Biochemist: The surface this binder covers is mostly helical: greasy patches ringed by acidic and basic side chains, with a few loop residues at the edge. It belongs to RNA polymerase subunit sigma-70 from Planctomycetota, a member of the family that guides the polymerase to promoters. The binder is a minibinder of three helices. Here are the two chains.
Target sequence: MSEDRQLLKALQRGENAVWRQVYLEYKDDLLTVACSLVGDIDTAEDCLQEIFVSLASDGCKIRSNLKGYLLSCVVNRARRHLRRRYAQSNCQVNMRSRVSTPRHDASDPVNVLVRNDQIQMVTRALEKLPLEQREIVVLRLQGDMKFHQIAAMLDISLNTAQSRYRYGMEKLRQLLSKKEAI
Starting binder: QEERERRRAIYEFKLEMMLVIIQAKDSGSPNPEAVEKPFEEIIEEFEENNGIDPEWAEEFFERRKDIFFDD

Predicted starting complex, target first:
């Protein structure tokens, strides 16, 4: 909290070298959110690179809530990527949502293979959520944002944010259930 | 290289934690205690194979368990 304010003030003073410190502070949280939205860690890494290059070039216009602003940048870049992916899928017939490939080979231990299967299952389930629901779920659970912060970020009502979260979580529950479909 | 693999492991850990929580809710056992065993196993797996700090991993879950189980 206090470190956030110090970093933000340095950025507002035009201390662009501080962007490296900001990247190191937030990279893991930002990457997790990006990857959960786009389903591919390499694409998520590219999104983060693009965000920080742009911020370093354009100077800081952030007024408050550094983490929230960075997460909004992630959401916007993820939306752009997904729009392009959808346009490409329509042209090339139903590309699978499996853009990211689990990294494994024949020498991998059995527990690594089981982990990769579970990762793919969650990734596919997230990709099946309507994007508006996926954003709320990911920002809440992995971005550690409260509903009022999410609502302000996305310019929606608190009730809408909570409703989209409920619908998204219910769909994930159905998709990730150990039982047959409900 | 090594940093990229660390970031992937963190992402994968967070997805596995999400999976366990969602499946625990489906079993009609809506409290955090139902997920302690699976969480311990996931934390151990990621510590052994990816060097993820188990104290960080436990704190990640504790900070979020009310969120995960709050409807």
How does the starting design sit, and how far can we trust the picture?

Structural biologist: Every structure and every outcome here comes from a structure prediction model, and no experiment has checked them. In the starting model, binder helix 1 does most of the work. Its Leu15, Met18, Leu19 and Ile22 line up against target Val122, Leu126, Leu172 and Leu176. Charged pairs surround them: binder Glu3 with target Lys27, Arg4 with Asp42, Arg7 with Glu45, Glu12 with Arg115, Asp26 with Arg173. Helices 2 and 3 add contacts at target Arg115, Arg140 and Leu141.

Biochemist: Take three mutations on helix 1 together: Arg4Leu, Tyr11Gln and Asp26Ala. What happens?

Structural biologist: The mutant is computed to be unfavorable, so the starting design remains the current lead. Leu4 loses the salt bridge to target Asp42, and Ala26 loses the one to target Arg173. Gln11 leaves target Cys35 but hydrogen-bonds to Thr32. The likeliest reason is the loss of two charge pairs, though the three mutations can't be separated.

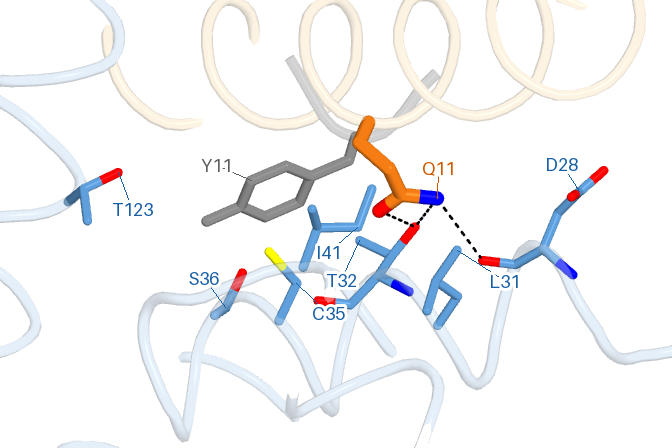
Tyr11Gln, with the old side chain in gray, the new one in orange and target residues including Leu31, Thr32 and Cys35 in blue. The close-ups each come from a single predicted structure, whose polar contacts are dashed; only those that persist from model to model count as bonds in the text.

Biochemist: Next, Glu12Leu and Ile22Phe on helix 1, with Ile67Trp on helix 3?

Structural biologist: The predicted effect is strongly negative, and the lead is unchanged. The model no longer places the binder reliably, so there are no new contacts to compare. In the lead, Ile22 nestles against target Leu172, Arg173 and Leu176. A bulkier phenylalanine may not fit there, but Glu12Leu or Ile67Trp could equally be to blame.

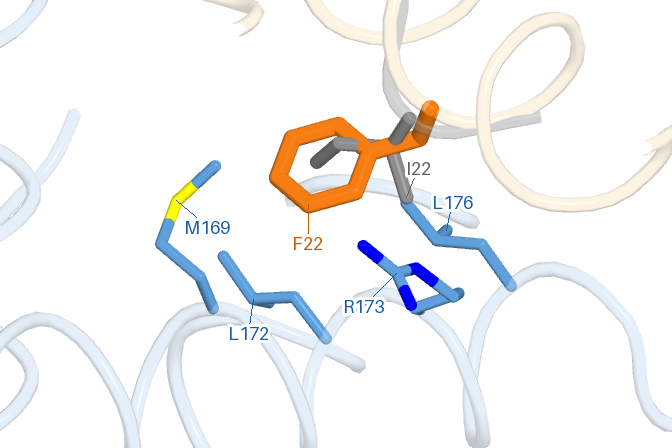
Ile22Phe, shown with target Met169, Leu172, Arg173 and Leu176.

Biochemist: What about Glu3Arg, Arg7Met and Glu12Asp, all on helix 1?

Structural biologist: This mutant is computed to be unfavorable, and the lead stays. All three positions lose a salt bridge: Glu3 to target Lys27, Arg7 to target Glu45, Glu12 to target Arg115. Met7 still lies against target Leu31, and Asp12 against Ile119. Arg3 now brings a positive charge towards a lysine, so poorer charge matching is a fair inference for the set.

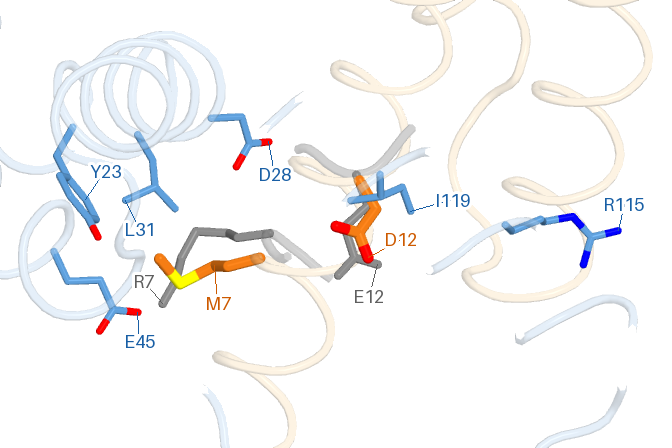
Arg7Met and Glu12Asp, shown with target Leu31, Glu45, Arg115 and Ile119.

Biochemist: Now two neighbors on helix 1: Arg7Lys and Arg8Glu.

Structural biologist: The predicted effect is positive, and this mutant becomes the current lead. Lys7 keeps both the salt bridge to target Glu45 and the contact with Leu31. Arg8 had been sitting near target Arg103, positive beside positive; Glu8 gives that up and only grazes target Ile41. Relief of that repulsion probably helps, although the two mutations came as a pair.

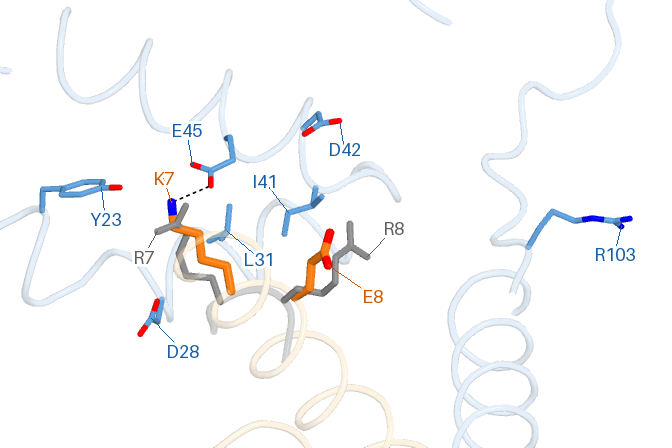
Arg7Lys and Arg8Glu, shown with target Leu31, Ile41, Glu45 and Arg103.

Biochemist: On that lead, how do Arg63Met and Ile67Leu on helix 3 fare?

Structural biologist: They are computed to be unfavorable together, so the lead holds. The local changes are small. Met63 stays at the fringe of target Asp144, as Arg63 was, while Leu67 keeps target Arg140 and swaps Asp144 for Leu141. Farther off, binder Phe46 and Asn50 both let go of target Arg115. Nothing in these contacts says which mutation is responsible.

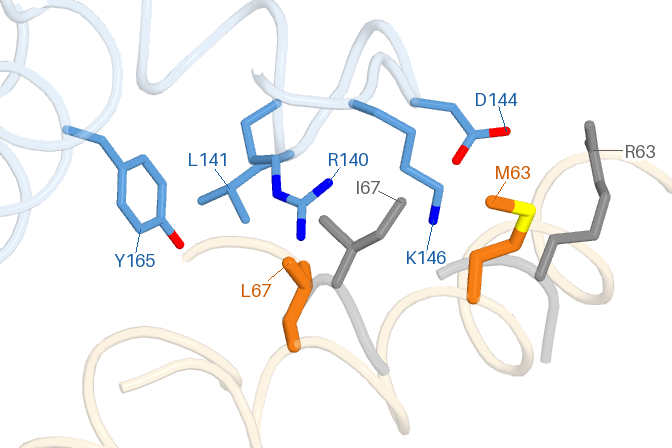
Ile67Leu and Arg63Met, shown with target Arg140, Leu141 and Asp144.

Biochemist: Back to helix 1, with Glu8Asp, Ile10Val and Glu16Pro.

Structural biologist: The predicted effect is negative, and by a large margin; the lead is kept. Again the model offers no dependable placement. Glu8 and Ile10 change only modestly, near target Ile41 and Asp28. Glu16 lies mid-helix by target Arg115, Gln118 and Ile119, and proline tends to break helices. That makes it the natural suspect, but not a proven one.

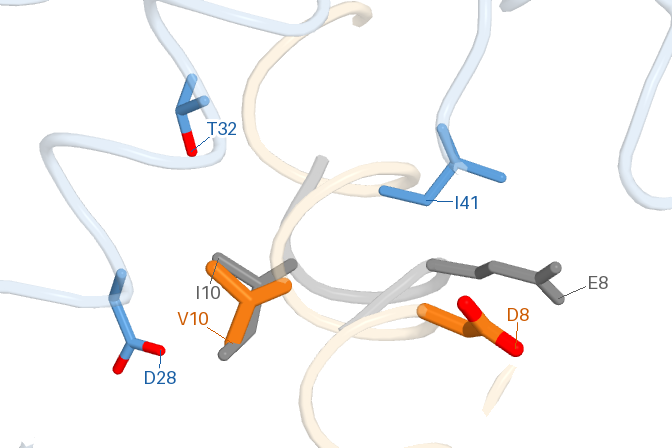
Ile10Val and Glu8Asp, shown with target Asp28, Thr32 and Ile41.

Biochemist: And the two ends of the chain, Glu3Trp and Asp71Gln?

Structural biologist: The mutant is computed to be unfavorable, and the lead stands. Glu3 gives up its salt bridge to target Lys27, and Trp3 merely brushes target Glu45. Asp71 was only near target Arg166 and Arg173, and Gln71 finds little more. Binder Arg6 also loses its salt bridge to target Asp28. An uncharged ring is probably a poor stand-in for Glu3 in this charged corner.

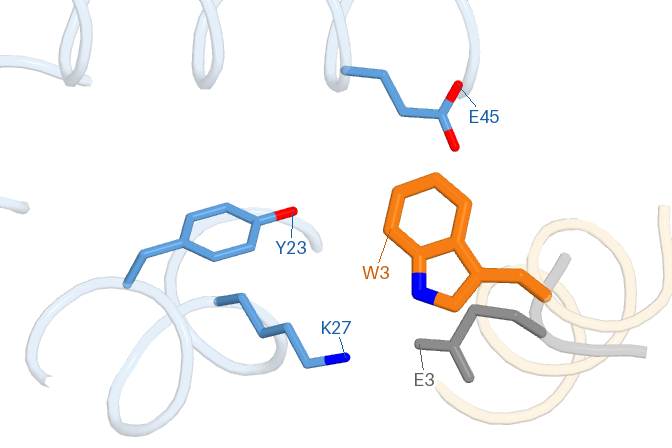
Glu3Trp, shown with target Tyr23, Lys27 and Glu45.

Biochemist: One mutation per helix now: Glu12Gly, Asn50Lys and Arg64Trp?

Structural biologist: The predicted effect is negative, so no change of lead. Glu12 loses its salt bridge to target Arg115, and Asn50 its hydrogen bond to the same arginine. Lys50 would add a positive charge beside it, which may hurt. Trp64 leaves target Asp144 and settles on Leu141, keeping one hydrogen bond to that residue's backbone. The three effects remain tangled.

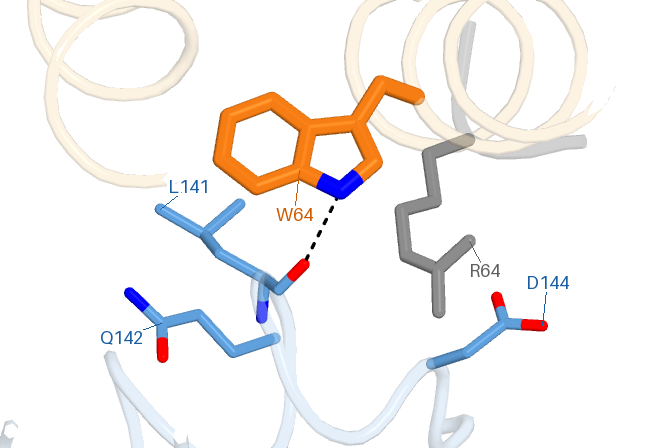
Arg64Trp, shown with target Leu141, Gln142 and Asp144.

Biochemist: Try Arg4Lys and Glu12Leu on helix 1, plus Arg64Ile on helix 3.

Structural biologist: Together they are computed to be unfavorable, and the lead is retained. Lys4 preserves the salt bridge to target Asp42, so that swap looks harmless at its own site. Leu12 still leans on target Ile119 but can't pair with Arg115. Ile64 loses the hydrogen bonds to the backbone of target Leu141 and Gln142. Those lost polar contacts may explain the drop.

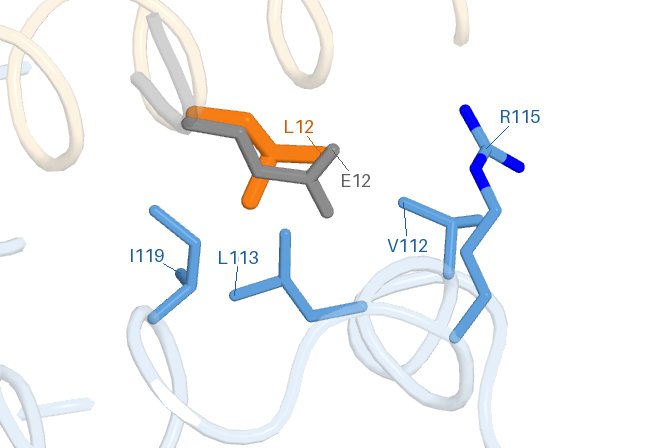
Glu12Leu, shown with target Val112, Leu113, Arg115 and Ile119.

Biochemist: Then Tyr11Arg and Lys14Gly on helix 1, with Glu45Tyr on helix 2?

Structural biologist: The predicted effect is positive, and this mutant is the new current lead. Arg11 stays against target Cys35 and gains a hydrogen bond to Thr123. Gly14 loses Lys14's salt bridge to target Asp29, but its backbone hydrogen-bonds to Gln142. Glu45 was only skimming target Arg115, whereas Tyr45 rests against it. Aromatic rings often pair well with arginine, which may be part of the gain. Glu3 and Glu12 lose their salt bridges here, so neither looks essential.

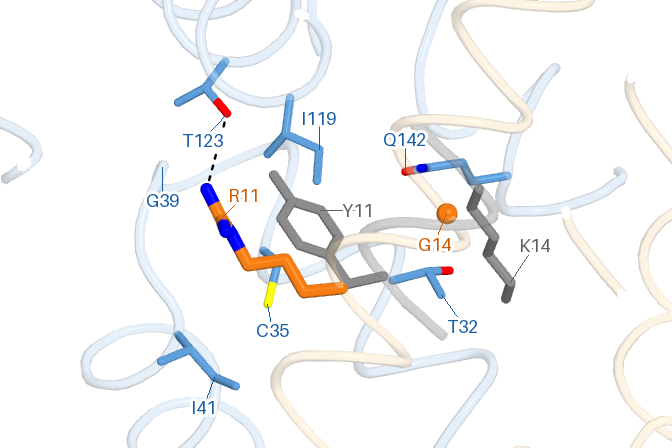
Tyr11Arg and Lys14Gly, shown with target Cys35, Thr123 and Gln142.

Biochemist: From this lead, Ile22Val on helix 1, Arg63Asn on helix 3 and Asp71Glu in the end loop.

Structural biologist: The mutant is predicted to be neutral, so it isn't carried forward. Val22 keeps target Leu172, Arg173 and Leu176 but drops Met169, as a smaller side chain might. Asn63 removes a positive charge near target Lys67. Glu71 loses the salt bridge to target Arg140 and the hydrogen bond to Tyr165. Elsewhere, binder Asp26 regains its salt bridge to target Arg173, so gains and losses may roughly cancel.

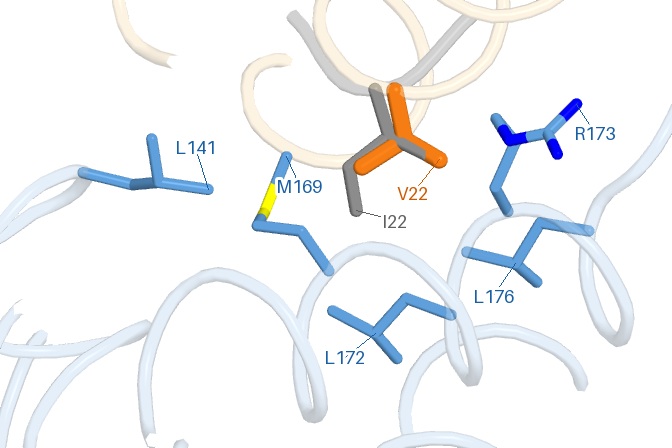
Ile22Val, shown with target Leu141, Met169, Leu172, Arg173 and Leu176.

Biochemist: The same region, different chemistry: Ile22Asp, Trp56Ile and Asp71Tyr?

Structural biologist: This one is computed to be highly unfavorable, and the lead doesn't move. The predicted placement falls apart, leaving no contacts to read. Ile22 had been held among target Met169, Leu172 and Leu176, and a charged aspartate is badly suited to such greasy company. Trp56, beside target Asp28 and Thr32, and Asp71, paired with Arg140, changed too, so the blame may be shared.

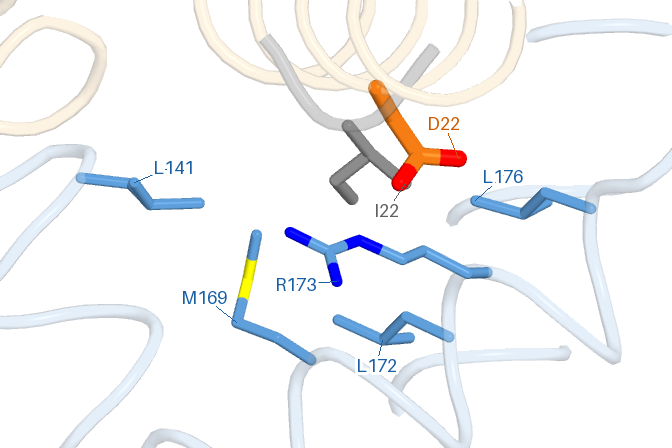
Ile22Asp laid onto the earlier design's pose, shown with target Met169, Leu172, Arg173 and Leu176.

Biochemist: Two greasier choices on helix 1: Glu16Leu and Ile21Phe.

Structural biologist: The predicted effect is positive, and the pair joins the current lead. Glu16 had a salt bridge to target Arg115. Leu16 gives it up, yet stays against Arg115 and adds Gln118 and Ile119. Phe21 touches target Leu141 only lightly. Leucine's better match to Ile119 is a reasonable explanation, with Phe21's share unknown.

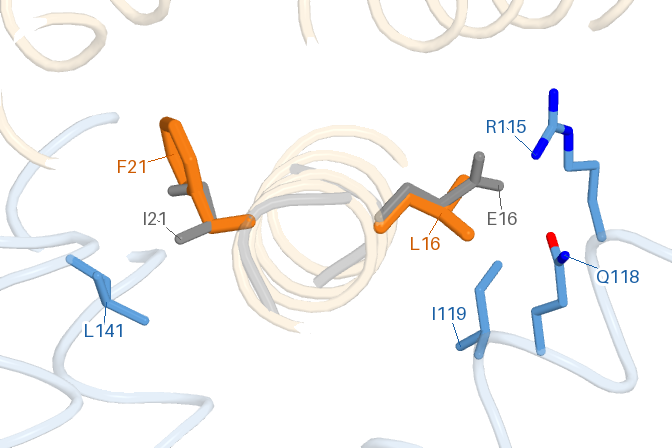
Glu16Leu and Ile21Phe, shown with target Arg115, Gln118, Ile119 and Leu141.

Biochemist: Now Arg11Lys and Leu16Gly on helix 1, with Tyr45Trp on helix 2.

Structural biologist: The mutant is computed to be unfavorable, and the lead remains. Lys11 keeps target Cys35. Gly16, with no side chain to offer, loses Arg115 and Gln118 and hardly reaches Ile119. Trp45 keeps target Val112 but lets go of Arg115. Less cover over Arg115 and its neighbors is the simplest reading.

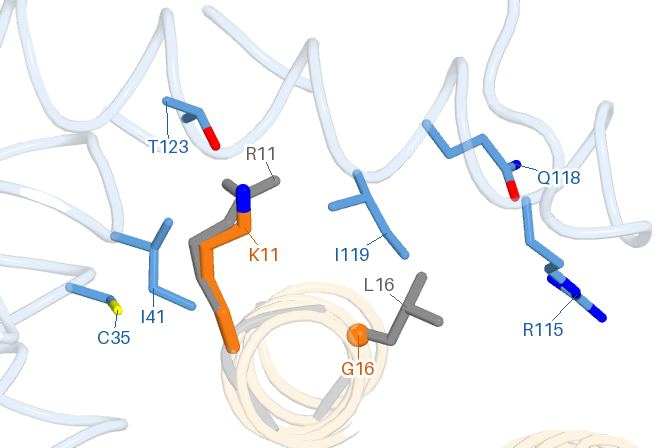
Arg11Lys and Leu16Gly, shown with target Cys35, Arg115, Gln118 and Ile119.

Biochemist: How about Ile10Met and Gly14Tyr on helix 1, and Glu41Asp on helix 2?

Structural biologist: The predicted effect is negative, so the lead is untouched. Met10 keeps target Asp28 but loses Leu31. Tyr14 gains a hydrogen bond to target Asp29 and lies against Thr32 and Gln142. Binder Trp56, however, loses Asp28, Asp29 and Thr32. The large Tyr14 may be crowding it out. Asp41 sits much as Glu41 did, at the margin of target Arg115.

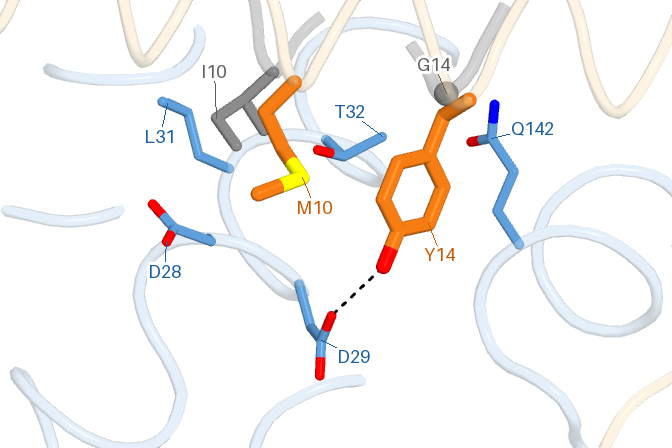
Gly14Tyr and Ile10Met, shown with target Asp28, Asp29, Leu31, Thr32 and Gln142.

Biochemist: And Arg4Asn with Leu15Phe, both on helix 1?

Structural biologist: No real change is predicted, and the lead stays as it was. Asn4 loses the salt bridge to target Asp42 and finds nothing lasting in return. Phe15 reaches further than Leu15, touching target Cys35, Ser36, Thr123 and Leu126 as well as Val122. The wider greasy contact may offset the lost charge pair, but the two weren't tested apart.

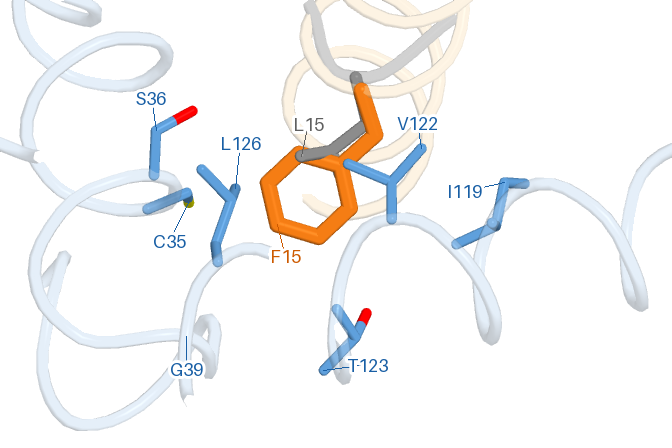
Leu15Phe, shown with target Cys35, Ser36, Val122, Thr123 and Leu126.

Biochemist: Next, Glu12Gly on helix 1, Phe46Tyr on helix 2 and Arg64Trp on helix 3.

Structural biologist: This mutant is computed to be favorable and becomes the current lead. The contacts at the mutated sites don't explain it. Gly12 and Tyr46 only skirt target Ile119, and Trp64 gives up Arg64's salt bridge to target Asp29 without a lasting contact of its own. Elsewhere, Phe21 now sits firmly against target Leu141 and Met169, and Leu19 gains Met121. Glu12Gly and Arg64Trp were also in an unfavorable mutant earlier, so their effect seems to depend on the company they keep.

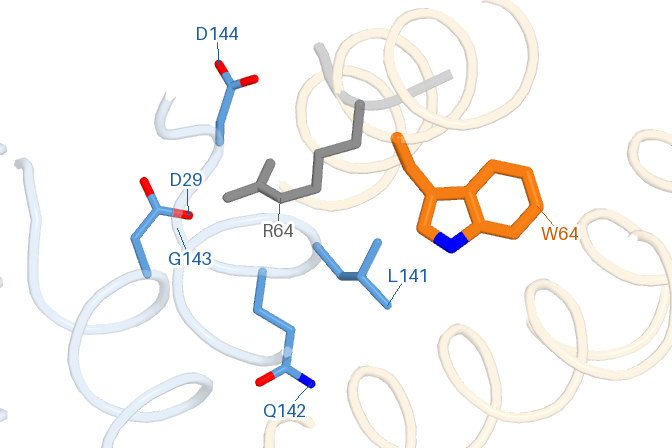
Arg64Trp, shown with target Asp29, Leu141, Gln142 and Asp144.

Biochemist: On that lead, Leu15Arg and Phe21Met on helix 1, with Glu41Met on helix 2?

Structural biologist: The predicted effect is negative, and the lead is kept. Arg15 makes many hydrogen bonds, to target Ser36 and Thr123 and to the backbone of Cys35 and Gly39. Yet it also lies against Ile119, Val122 and Leu126, where a charge is probably costly to bury. Met21 keeps target Leu141 but loses Met169, so it may contribute.

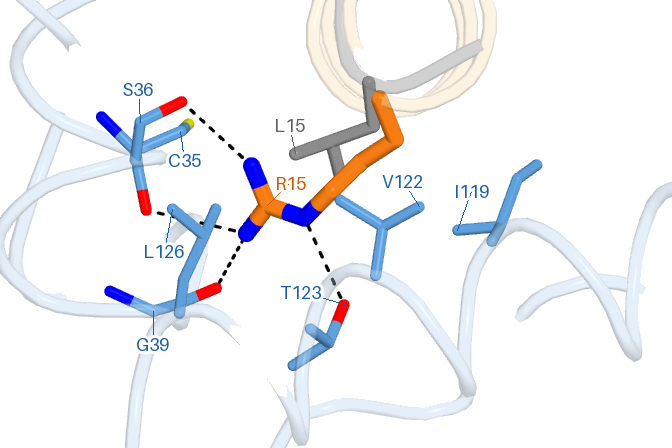
Leu15Arg, shown with target Cys35, Ser36, Gly39, Val122, Thr123 and Leu126.

Biochemist: So which design comes out on top?

Structural biologist: The mutant that brought in Glu12Gly, Phe46Tyr and Arg64Trp, on top of the earlier gains. It is predicted to be far better than the starting design, with a confidently modelled interface.
Final binder: QEERERKEAIRGFGLLMMLVFIQAKDSGSPNPEAVEKPFEEIIEYYEENNGIDPEWAEEFFERWKDIFFDD

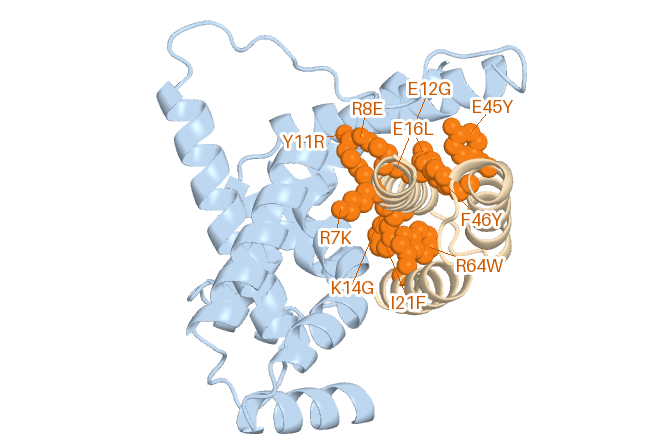
The whole final complex, with the target in pale blue, the binder in pale orange and the side chains that differ from the start as orange spheres.

Biochemist: What, then, does this target want from a binder?

Structural biologist: The predictions favor a greasy stripe along helix 1. Leu15, Leu16, Met18, Leu19, Phe21 and Ile22 cover target Ile119, Val122, Leu126, Leu141, Met169, Leu172 and Leu176. Position 22 looks best kept as a mid-sized aliphatic: valine was tolerated in its set, while phenylalanine and aspartate each appeared in sets that collapsed. Position 15 accepts leucine and perhaps phenylalanine, but arginine looks doubtful. At 16, leucine is favored over glycine.

Around the stripe, charges should be opposite: positive at binder 4, 6 and 7 for target Asp42, Asp28 and Glu45, and negative at 26 for Arg173. The Arg4 pair helps the picture but may not be indispensable. Tyrosine at 45 suits target Arg115.

As for what to avoid, the predictions speak against positive charge facing target Lys27 or Arg103, charge within the greasy stripe, and proline in the middle of helix 1. Bulk at position 14 also looks risky. Since most mutations were tested in groups, these are leanings to test one at a time, not rules.